# A minibinder for a Listeria GNAT family N-acetyltransferase

The target is a GNAT family N-acetyltransferase from Listeria, or possibly one domain of it. Its site is a set of strands with exposed hydrophobic side chains, bordered by charged residues and loops.

Target sequence: MLKKVDTKYFPLILTSLLSSATFHPLKALELYNNNNSCTLYTTPENNGLIGVRMSRNYCEILHIAVSPSFQERGIASLMIQQIINLNSSIEIIIVETDSEAVIFYEKFGFRSIKLPSKYPNVTRFFCVYNLKNT

Starting binder, a helical design of 74 residues: MTAKEELKRIIKKMRELIGNPKKVIKFLLKIFEEDEDMYKFLKELYEDFDDDDDDLKEILRIFIRKFERYLEEQ

Folding the sequences together gives this model.
């Protein structure tokens, strides 16, 4: 279902998705290129992107995006579920997100907490999903 | 002590205690006892994991890095 993205020869069709997931797309590609624990995936339709850092029992979501015309159709939830299915050892998923996306993660089953912010109009959340107790 | 200096001290203490992750949480529960949302979050983490759980250590290491990044962006 999900397919790995070749981040050394990054497909141009995915450029908009990556740019919507991060303000620093070149740094993101560098991260995936320089770290064997980090993998970027896309949907077969190239309408979703999810990047993860994997360690023995935990998964950190580094980037996630869905093309605007395909949003609110469960594609983000499906991508997370497929990461879980691909990696049977995952016991914990972690993500840092904003006030808009935190609602999605909480509905998925993540626990969230607000992180400190220097700027009152910038709010970030740390989210944890524990599969061991689901 | 400034809020920034207090946060640096908290981070240093967390890193000193990281060998026993539940001690990190106990320390944080004292710090955030009047922050209802943080207290609940930390309490649930404490109850969900066994002592010396490697997953909990990684959660806390990532949590520490989020606070460190906040300090760097000052």
């Amino acid at each position: 279902m999900l397919k790995k993205v070749d981040t050394k020869y990054f497909p141009l069709i995915l450029t908009s998705l990556l740019s919507s997931a991060t303000f620093h797309p070149l740094k993101a590609l560098e991260l995936y290129n320089n770290n064997n624990s980090c993998t970027l995936y896309t949907t077969p339709e190239n309408n979703g992107l999810i990047g993860v850092r994997m360690s023995r029992n935990y998964c950190e979501i580094l980037h996630i995006a869905v093309s605007p015309s395909f949003q609110e159709r469960g594609i983000a939830s499906l991508m997370i579920q497929q990461i879980i299915n691909l990696n049977s050892s995952i016991e914990i998923i972690i993500v840092e997100t904003d006030s808009e996306a935190v609602i999605f993660y909480e509905k998925f089953g993540f626990r969230s907490i607000k992180l400190p912010s220097k700027y009152p109009n910038v709010t970030r959340f740390f989210c944890v999903y524990n599969l061991k107790n689901t | 002590m400034t809020a920034k200096e207090e946060l640096k001290r908290i981070i240093k203490k967390m890193r000193e205690l990281i060998g026993n992750p539940k001690k990190v949480i106990k320390f944080l529960l004292k710090i955030f006892e009047e922050d209802e949302d943080m207290y609940k979050f930390l309490k649930e983490l404490y109850e969900d994991f066994d002592d010396d759980d490697d997953d909990l250590k990684e959660i806390l290491r990532i949590f520490i890095r989020k606070f460190e990044r906040y300090l760097e962006e000052q």

The binder's helices 3 and 4 cover the target's Y58, I92, I94, I113, F126 and V128. All structures and outcomes here are computed, with each swap's effect inferred from a predicted complex and never measured. Each mutant is made from, and compared with, the best design so far, called the incumbent.

## 1. Position 70

The binder changes Y to Q at position 70, where the ring rests on the target's P116, S117 and K118. For binding, this presumably makes the mutant superior to the incumbent, and it is kept. Q70 hydrogen bonds to the backbone of P116 and K118, which may suit this loop better than packing alone.

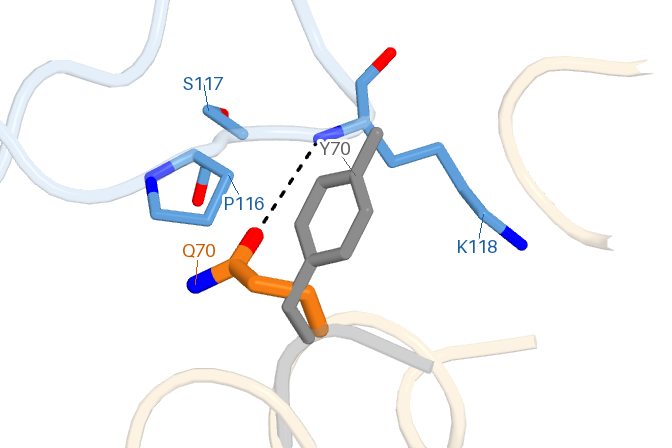
Y to Q at position 70, with the old side chain gray, the new one orange, and target P116, S117 and K118 blue. Dashes in these pictures mark polar contacts in a single prediction; the discussion ignores those that don't recur across predictions.

## 2. Positions 58 and 66

This mutant has E to L at position 58 and K to A at position 66. E58 touches target Y58, while K66 touches target L115 and pairs with E96. The swaps are predicted to hinder binding and are dropped. L58 still meets Y58, but A66 cannot form a salt bridge, and the binder shifts, separating its D48 from target R111. Either swap could be responsible.

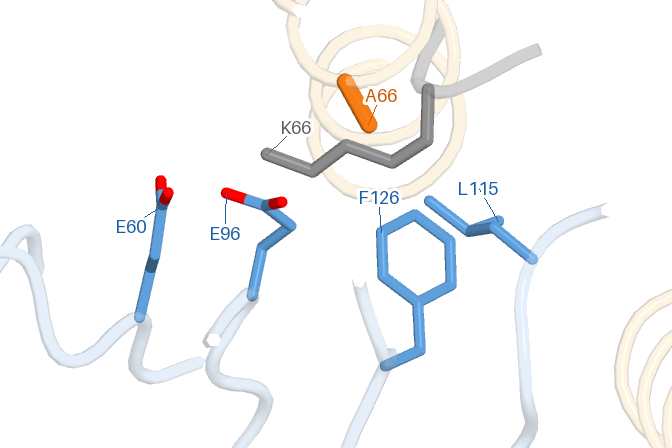
K to A at position 66, with target E60, E96, L115 and F126.

## 3. Positions 3 and 4

Helix 1 takes A to E at position 3 and K to Y at position 4. Neither old residue has a steady target contact. As modeled, the pair appears to enhance binding, and both carry forward. Y4 lies against target K118, while E3 finds no partner. A ring along lysine's aliphatic stem is a plausible gain, though neither swap is tested alone.

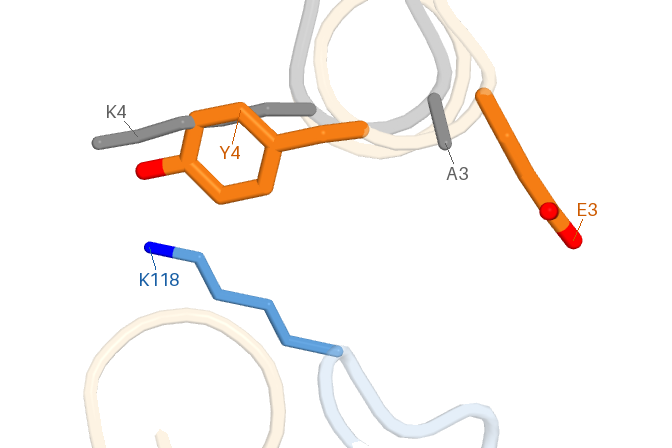
K to Y at position 4 and A to E at position 3, with target K118.

## 4. Position 55

The swap is D to T at position 55, in helix 4. D55 touches target I92 and pairs with K132, but also sits by the acidic E91. In predicted binding, the mutant outperforms the incumbent and replaces it. T55 keeps I92 and hydrogen bonds to target N57 and E91, probably relieving charge repulsion. Binder D52 now pairs with K132.

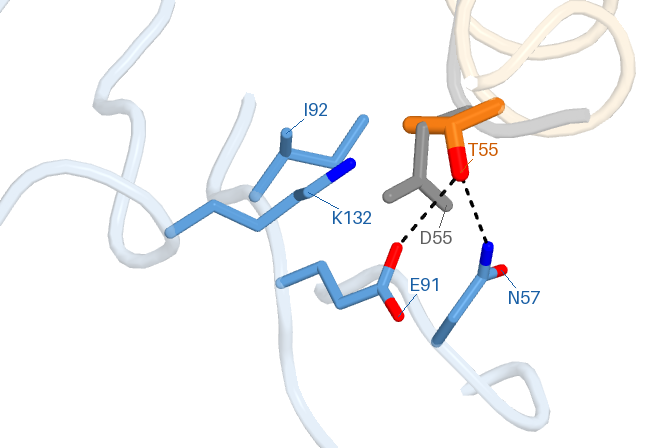
D to T at position 55, with target N57, E91, I92 and K132.

## 5. Positions 4, 51 and 71

This mutant combines Y to D at position 4, D to Y at position 51 and L to W at position 71. Y4 rests on target K118, which L71 only grazes, and D51 brushes target K132. It is predicted to bind far more weakly than the incumbent and is discarded. Y51 gains target I92 and N130, and W71 meets K118, but D4 nearly leaves K118 and binder T55 loses I92. No single swap can be blamed.

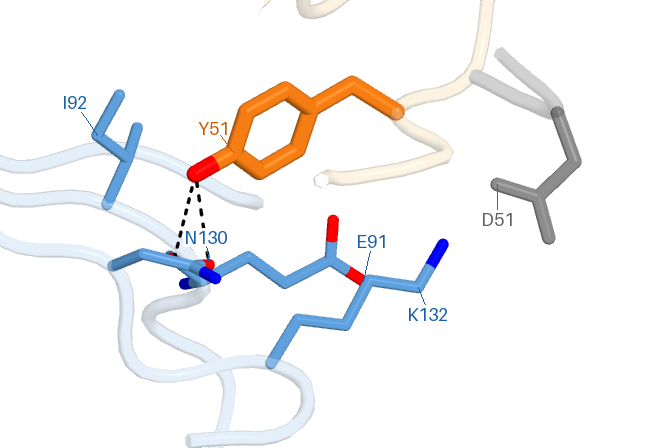
D to Y at position 51, with the old binder overlaid on the new pose near target E91, I92, N130 and K132.

## 6. Position 52

A binder loop takes D to G at position 52. D52 forms a salt bridge with target K132, near E91. The swap presumably makes binding far inferior, so D52 stays. Glycine makes no steady contact, and binder F49 loses target N130. Both the missing charge pair and a looser loop could contribute.

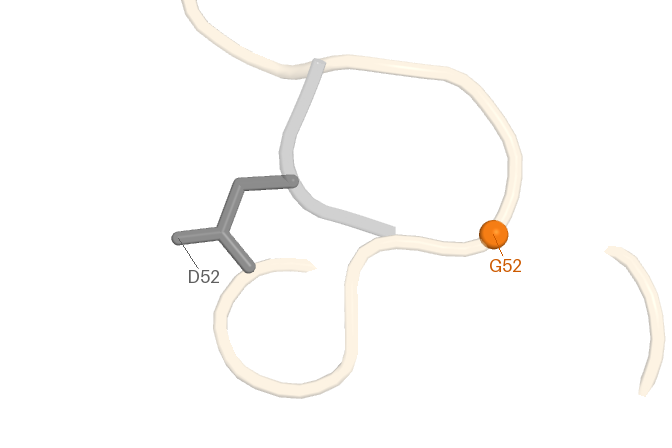
D to G at position 52, with the old binder overlaid on the new pose and no target residue near enough to draw.

## 7. Position 62

The swap is I to F at position 62, where helix 4 sits on target Y58, I94 and F126. It is predicted to hinder binding greatly and is dropped. F62 trades Y58 for target E60, while binder Y4, L7 and F49 lose contacts. With its present neighbors, the larger ring may disturb how the binder sits.

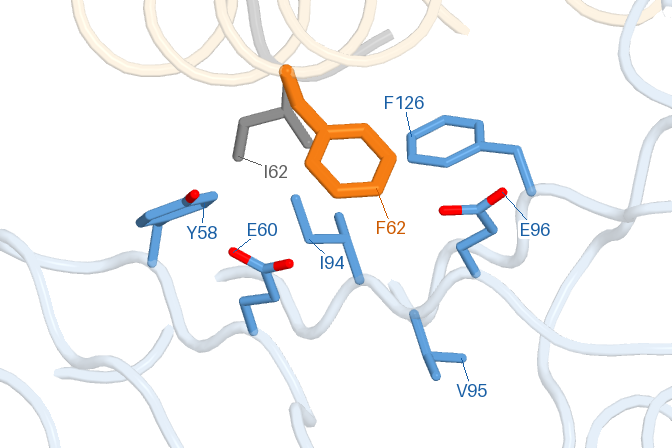
I to F at position 62, with target Y58, E60, I94, E96 and F126.

## 8. Positions 41, 49 and 63

The swaps are F to Y at position 41, F to Y at position 49 and F to I at position 63. On the target, F41 covers R111, S112, I113 and F126, F49 meets I92 and N130, and F63 meets L115 and F126. The modeled set appears to impair binding severely and is rejected. The binder can no longer be placed reliably. Burying hydroxyls or removing a ring might each disrupt the hydrophobic face.

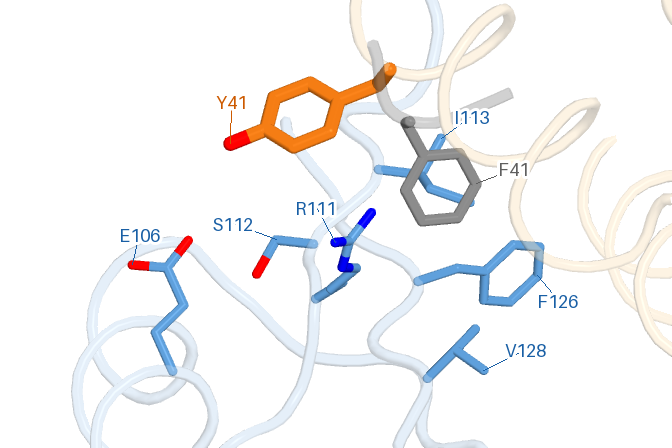
F to Y at position 41, with target R111, S112, I113, F126 and V128.

## 9. Position 58

Here E to L at position 58 comes alone, replacing a glutamate that leans on target Y58. In predicted binding, the mutant underperforms the incumbent by a wide margin and is dropped. The binder docks differently, with L58 on target I92. In this background, the added hydrophobic surface may favor a poorer arrangement.

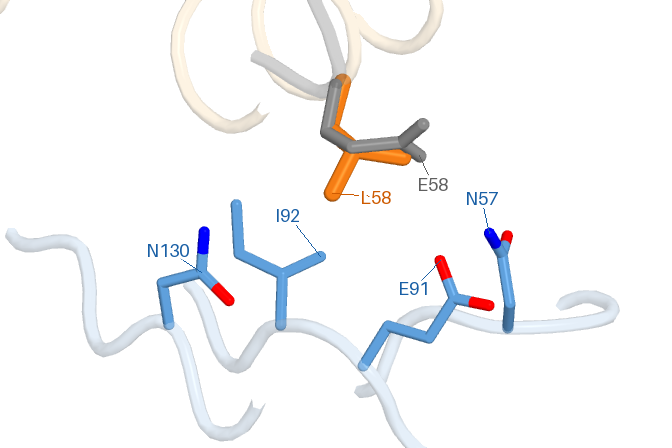
E to L at position 58, with the old binder overlaid on the new pose near target N57, E91, I92 and N130.

## 10. Position 62

The swap is I to D at position 62, over target Y58, I94 and F126. The mutant is expected to bind about as strongly as the incumbent, which stays. D62 keeps those contacts and hydrogen bonds to Y58. That may offset its closeness to the acidic target E60 and the lost salt bridge between binder K66 and target E96.

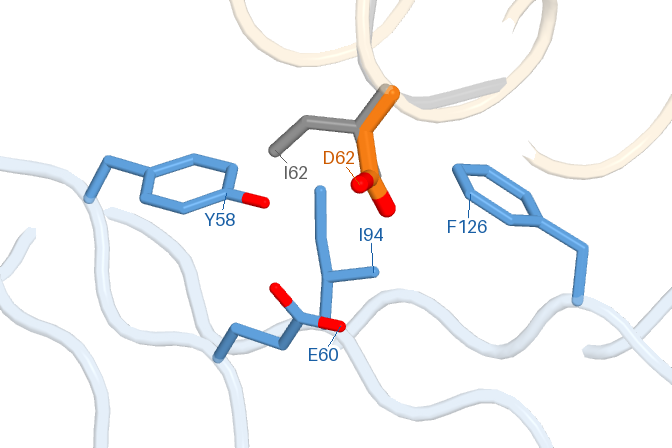
I to D at position 62, with target Y58, E60, I94 and F126.

## 11. Position 44

Helix 3 takes E to Y at position 44, where glutamate pairs with target R111. This presumably leaves binding far inferior, and the swap is rejected. Y44 meets target N130 instead, and binder D48 also loses its salt bridge to R111. The arginine seems to need acidic partners.

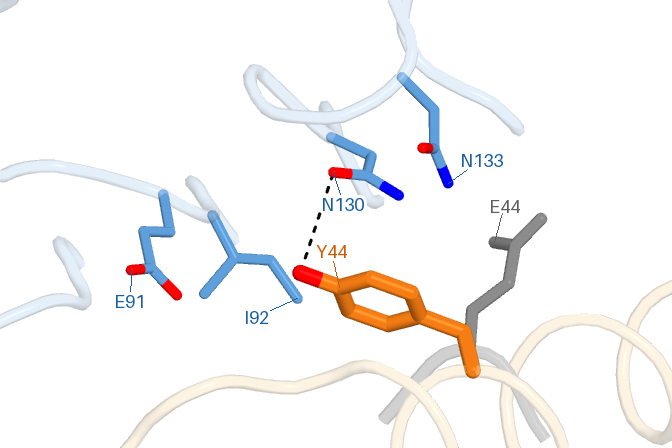
E to Y at position 44, with the old binder overlaid on the new pose near target E91, I92, N130 and N133.

## 12. Position 58

The swap is E to N at position 58, beside target Y58. It is predicted to be binding-neutral and is not kept. N58 touches the same tyrosine, suggesting that the negative charge is dispensable here.

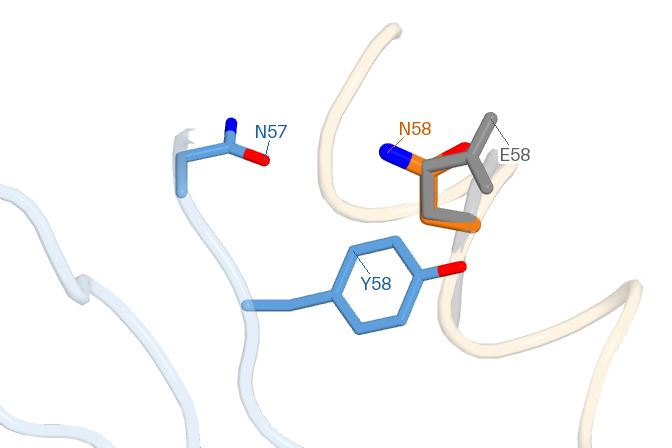
E to N at position 58, with target N57 and Y58.

## 13. Position 74

The binder's tail takes Q to N at position 74. Q74 lies against target Y119 and makes a backbone hydrogen bond with it. As modeled, the swap appears to leave binding unaffected, and the incumbent stays. N74 hardly reaches Y119, so this terminal contact probably matters little.

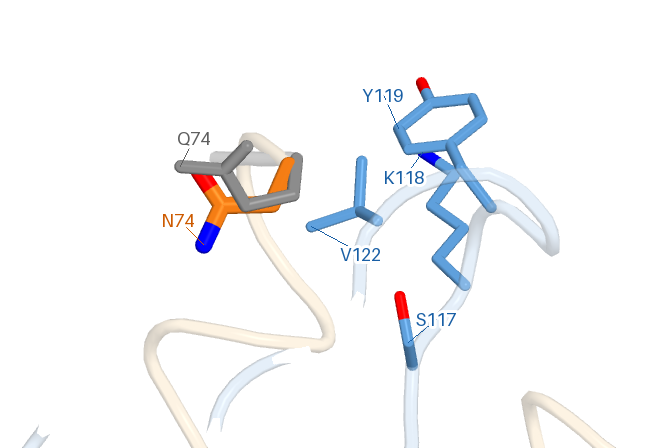
Q to N at position 74, with target S117, K118, Y119 and V122.

## 14. Positions 41, 44 and 72

This mutant has F to I at position 41, E to R at position 44 and E to D at position 72. F41 covers target R111, S112, I113 and F126, E44 pairs with R111, and E72 has no steady partner. In predicted binding, it falls far below the incumbent and is discarded. No dependable docking emerges. Losing the ring and setting arginine against arginine are both plausible causes.

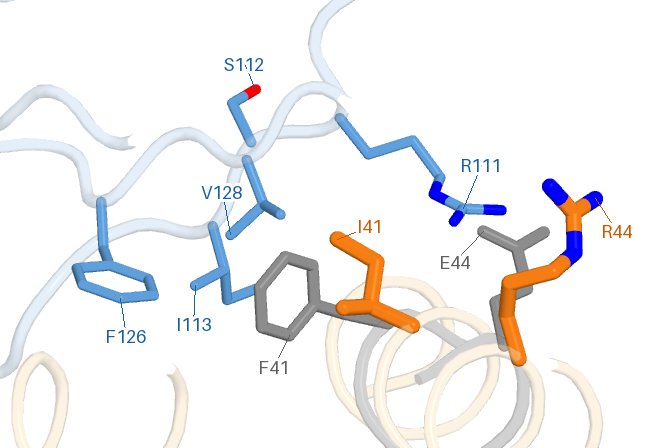
F to I at position 41 and E to R at position 44, overlaid on the earlier pose near target R111, I113 and F126.

## 15. Positions 44, 62 and 66

The swaps are E to D at position 44, I to F at position 62 and K to A at position 66. On the target, E44 pairs with R111, I62 touches Y58, I94 and F126, and K66 pairs with E60 and E96 while touching F126. The mutant is predicted to bind more strongly and becomes the incumbent.

D44 keeps its salt bridge, F62 lies on target E60, I94 and F126, and A66 meets target L115. Binder F63 and F67 gain target I113 and L115, respectively. Since F62 fares poorly alone, its company matters. Alanine one helical turn away may make room for the ring, although D44 could also contribute.

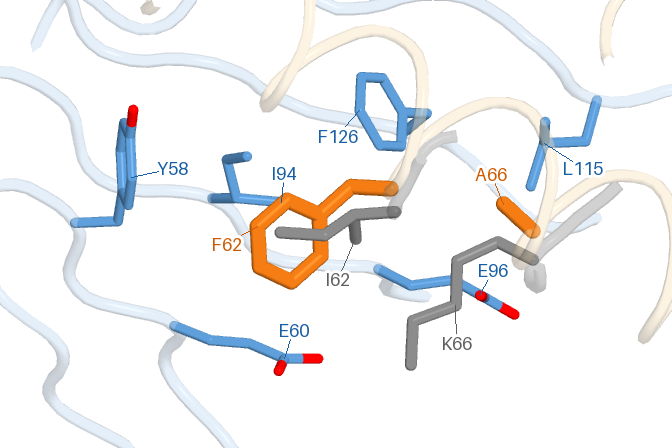
I to F at position 62 and K to A at position 66, with target Y58, E60, I94, E96, L115 and F126.

## 16. Position 73

The swap is E to A at position 73, a tail residue with a backbone hydrogen bond to target Y119. Binding is presumably on par with the incumbent, which stays. A73 only skims Y119, again suggesting that the tail contributes little.

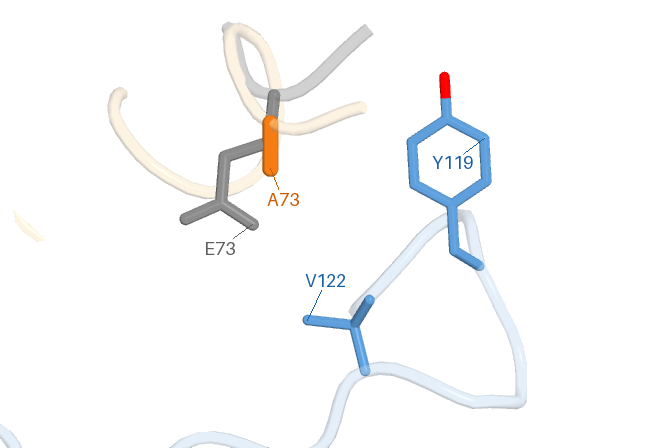
E to A at position 73, with target Y119 and V122.

## 17. Position 49

Helix 3 takes F to I at position 49, where the ring meets target I92 and N130. The swap is predicted to hinder binding greatly and is dropped. I49 scarcely reaches I92, and binder D44 loses its packing against target R111. Isoleucine is probably too short to anchor this edge.

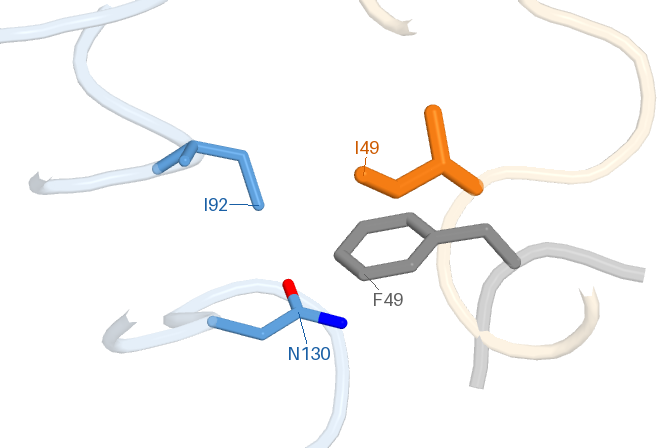
F to I at position 49, with target I92 and N130.

## 18. Position 58

The swap is E to L at position 58, now alongside binder D44, F62 and A66. E58 still rests on target Y58. As modeled, the swap appears to enhance binding, and it is kept. L58 spans target Y58 and I92, whereas in mutants 2 and 9 it reaches only one or the other. Nearby F62 may help seat it, though that is not tested separately.

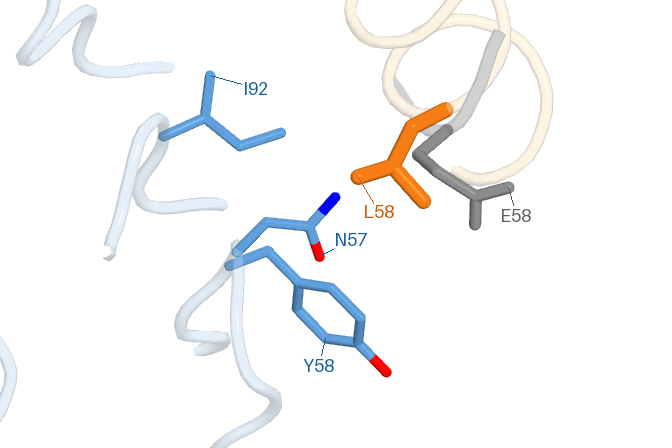
E to L at position 58, with target N57, Y58 and I92.

## What the target wants

Mutant 18 is the best design, with a confidently modeled interface and far better predicted binding than the start. It carries E3, Y4, D44, T55, L58, F62, A66 and Q70.

Final sequence: MTEYEELKRIIKKMRELIGNPKKVIKFLLKIFEEDEDMYKFLKDLYEDFDDDDDTLKLILRFFIRAFERQLEEQ

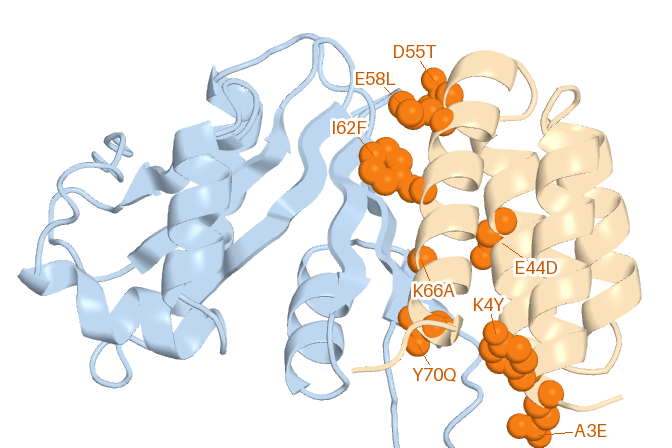
The final complex, with the target pale blue, the binder pale orange and side chains that differ from the start as orange spheres.

The predictions favor a hydrophobic, largely aromatic face over the target's strands. Binder F41 and F63 cover target I113 and F126, binder F49 and I59 cover target I92, and binder F67 meets target L115 and P116. Leucine at position 58 and phenylalanine at 62 are favored alongside D44 and the small A66, though each is strongly disfavored alone in an earlier background.

At the rim, the predictions favor binder acids at 44 and 48 facing target R111, and at 52 facing K132. They also favor neutral hydrogen bonders at binder position 55, beside target E91, and at 70, by the P116 loop. Binder Y4 may add support at target K118, while positions 73 and 74 tolerate the swaps tried.

The changes to avoid, by these predictions, are removing the binder's acid at 44 or 52, shrinking F49, and replacing several interface phenylalanines at once.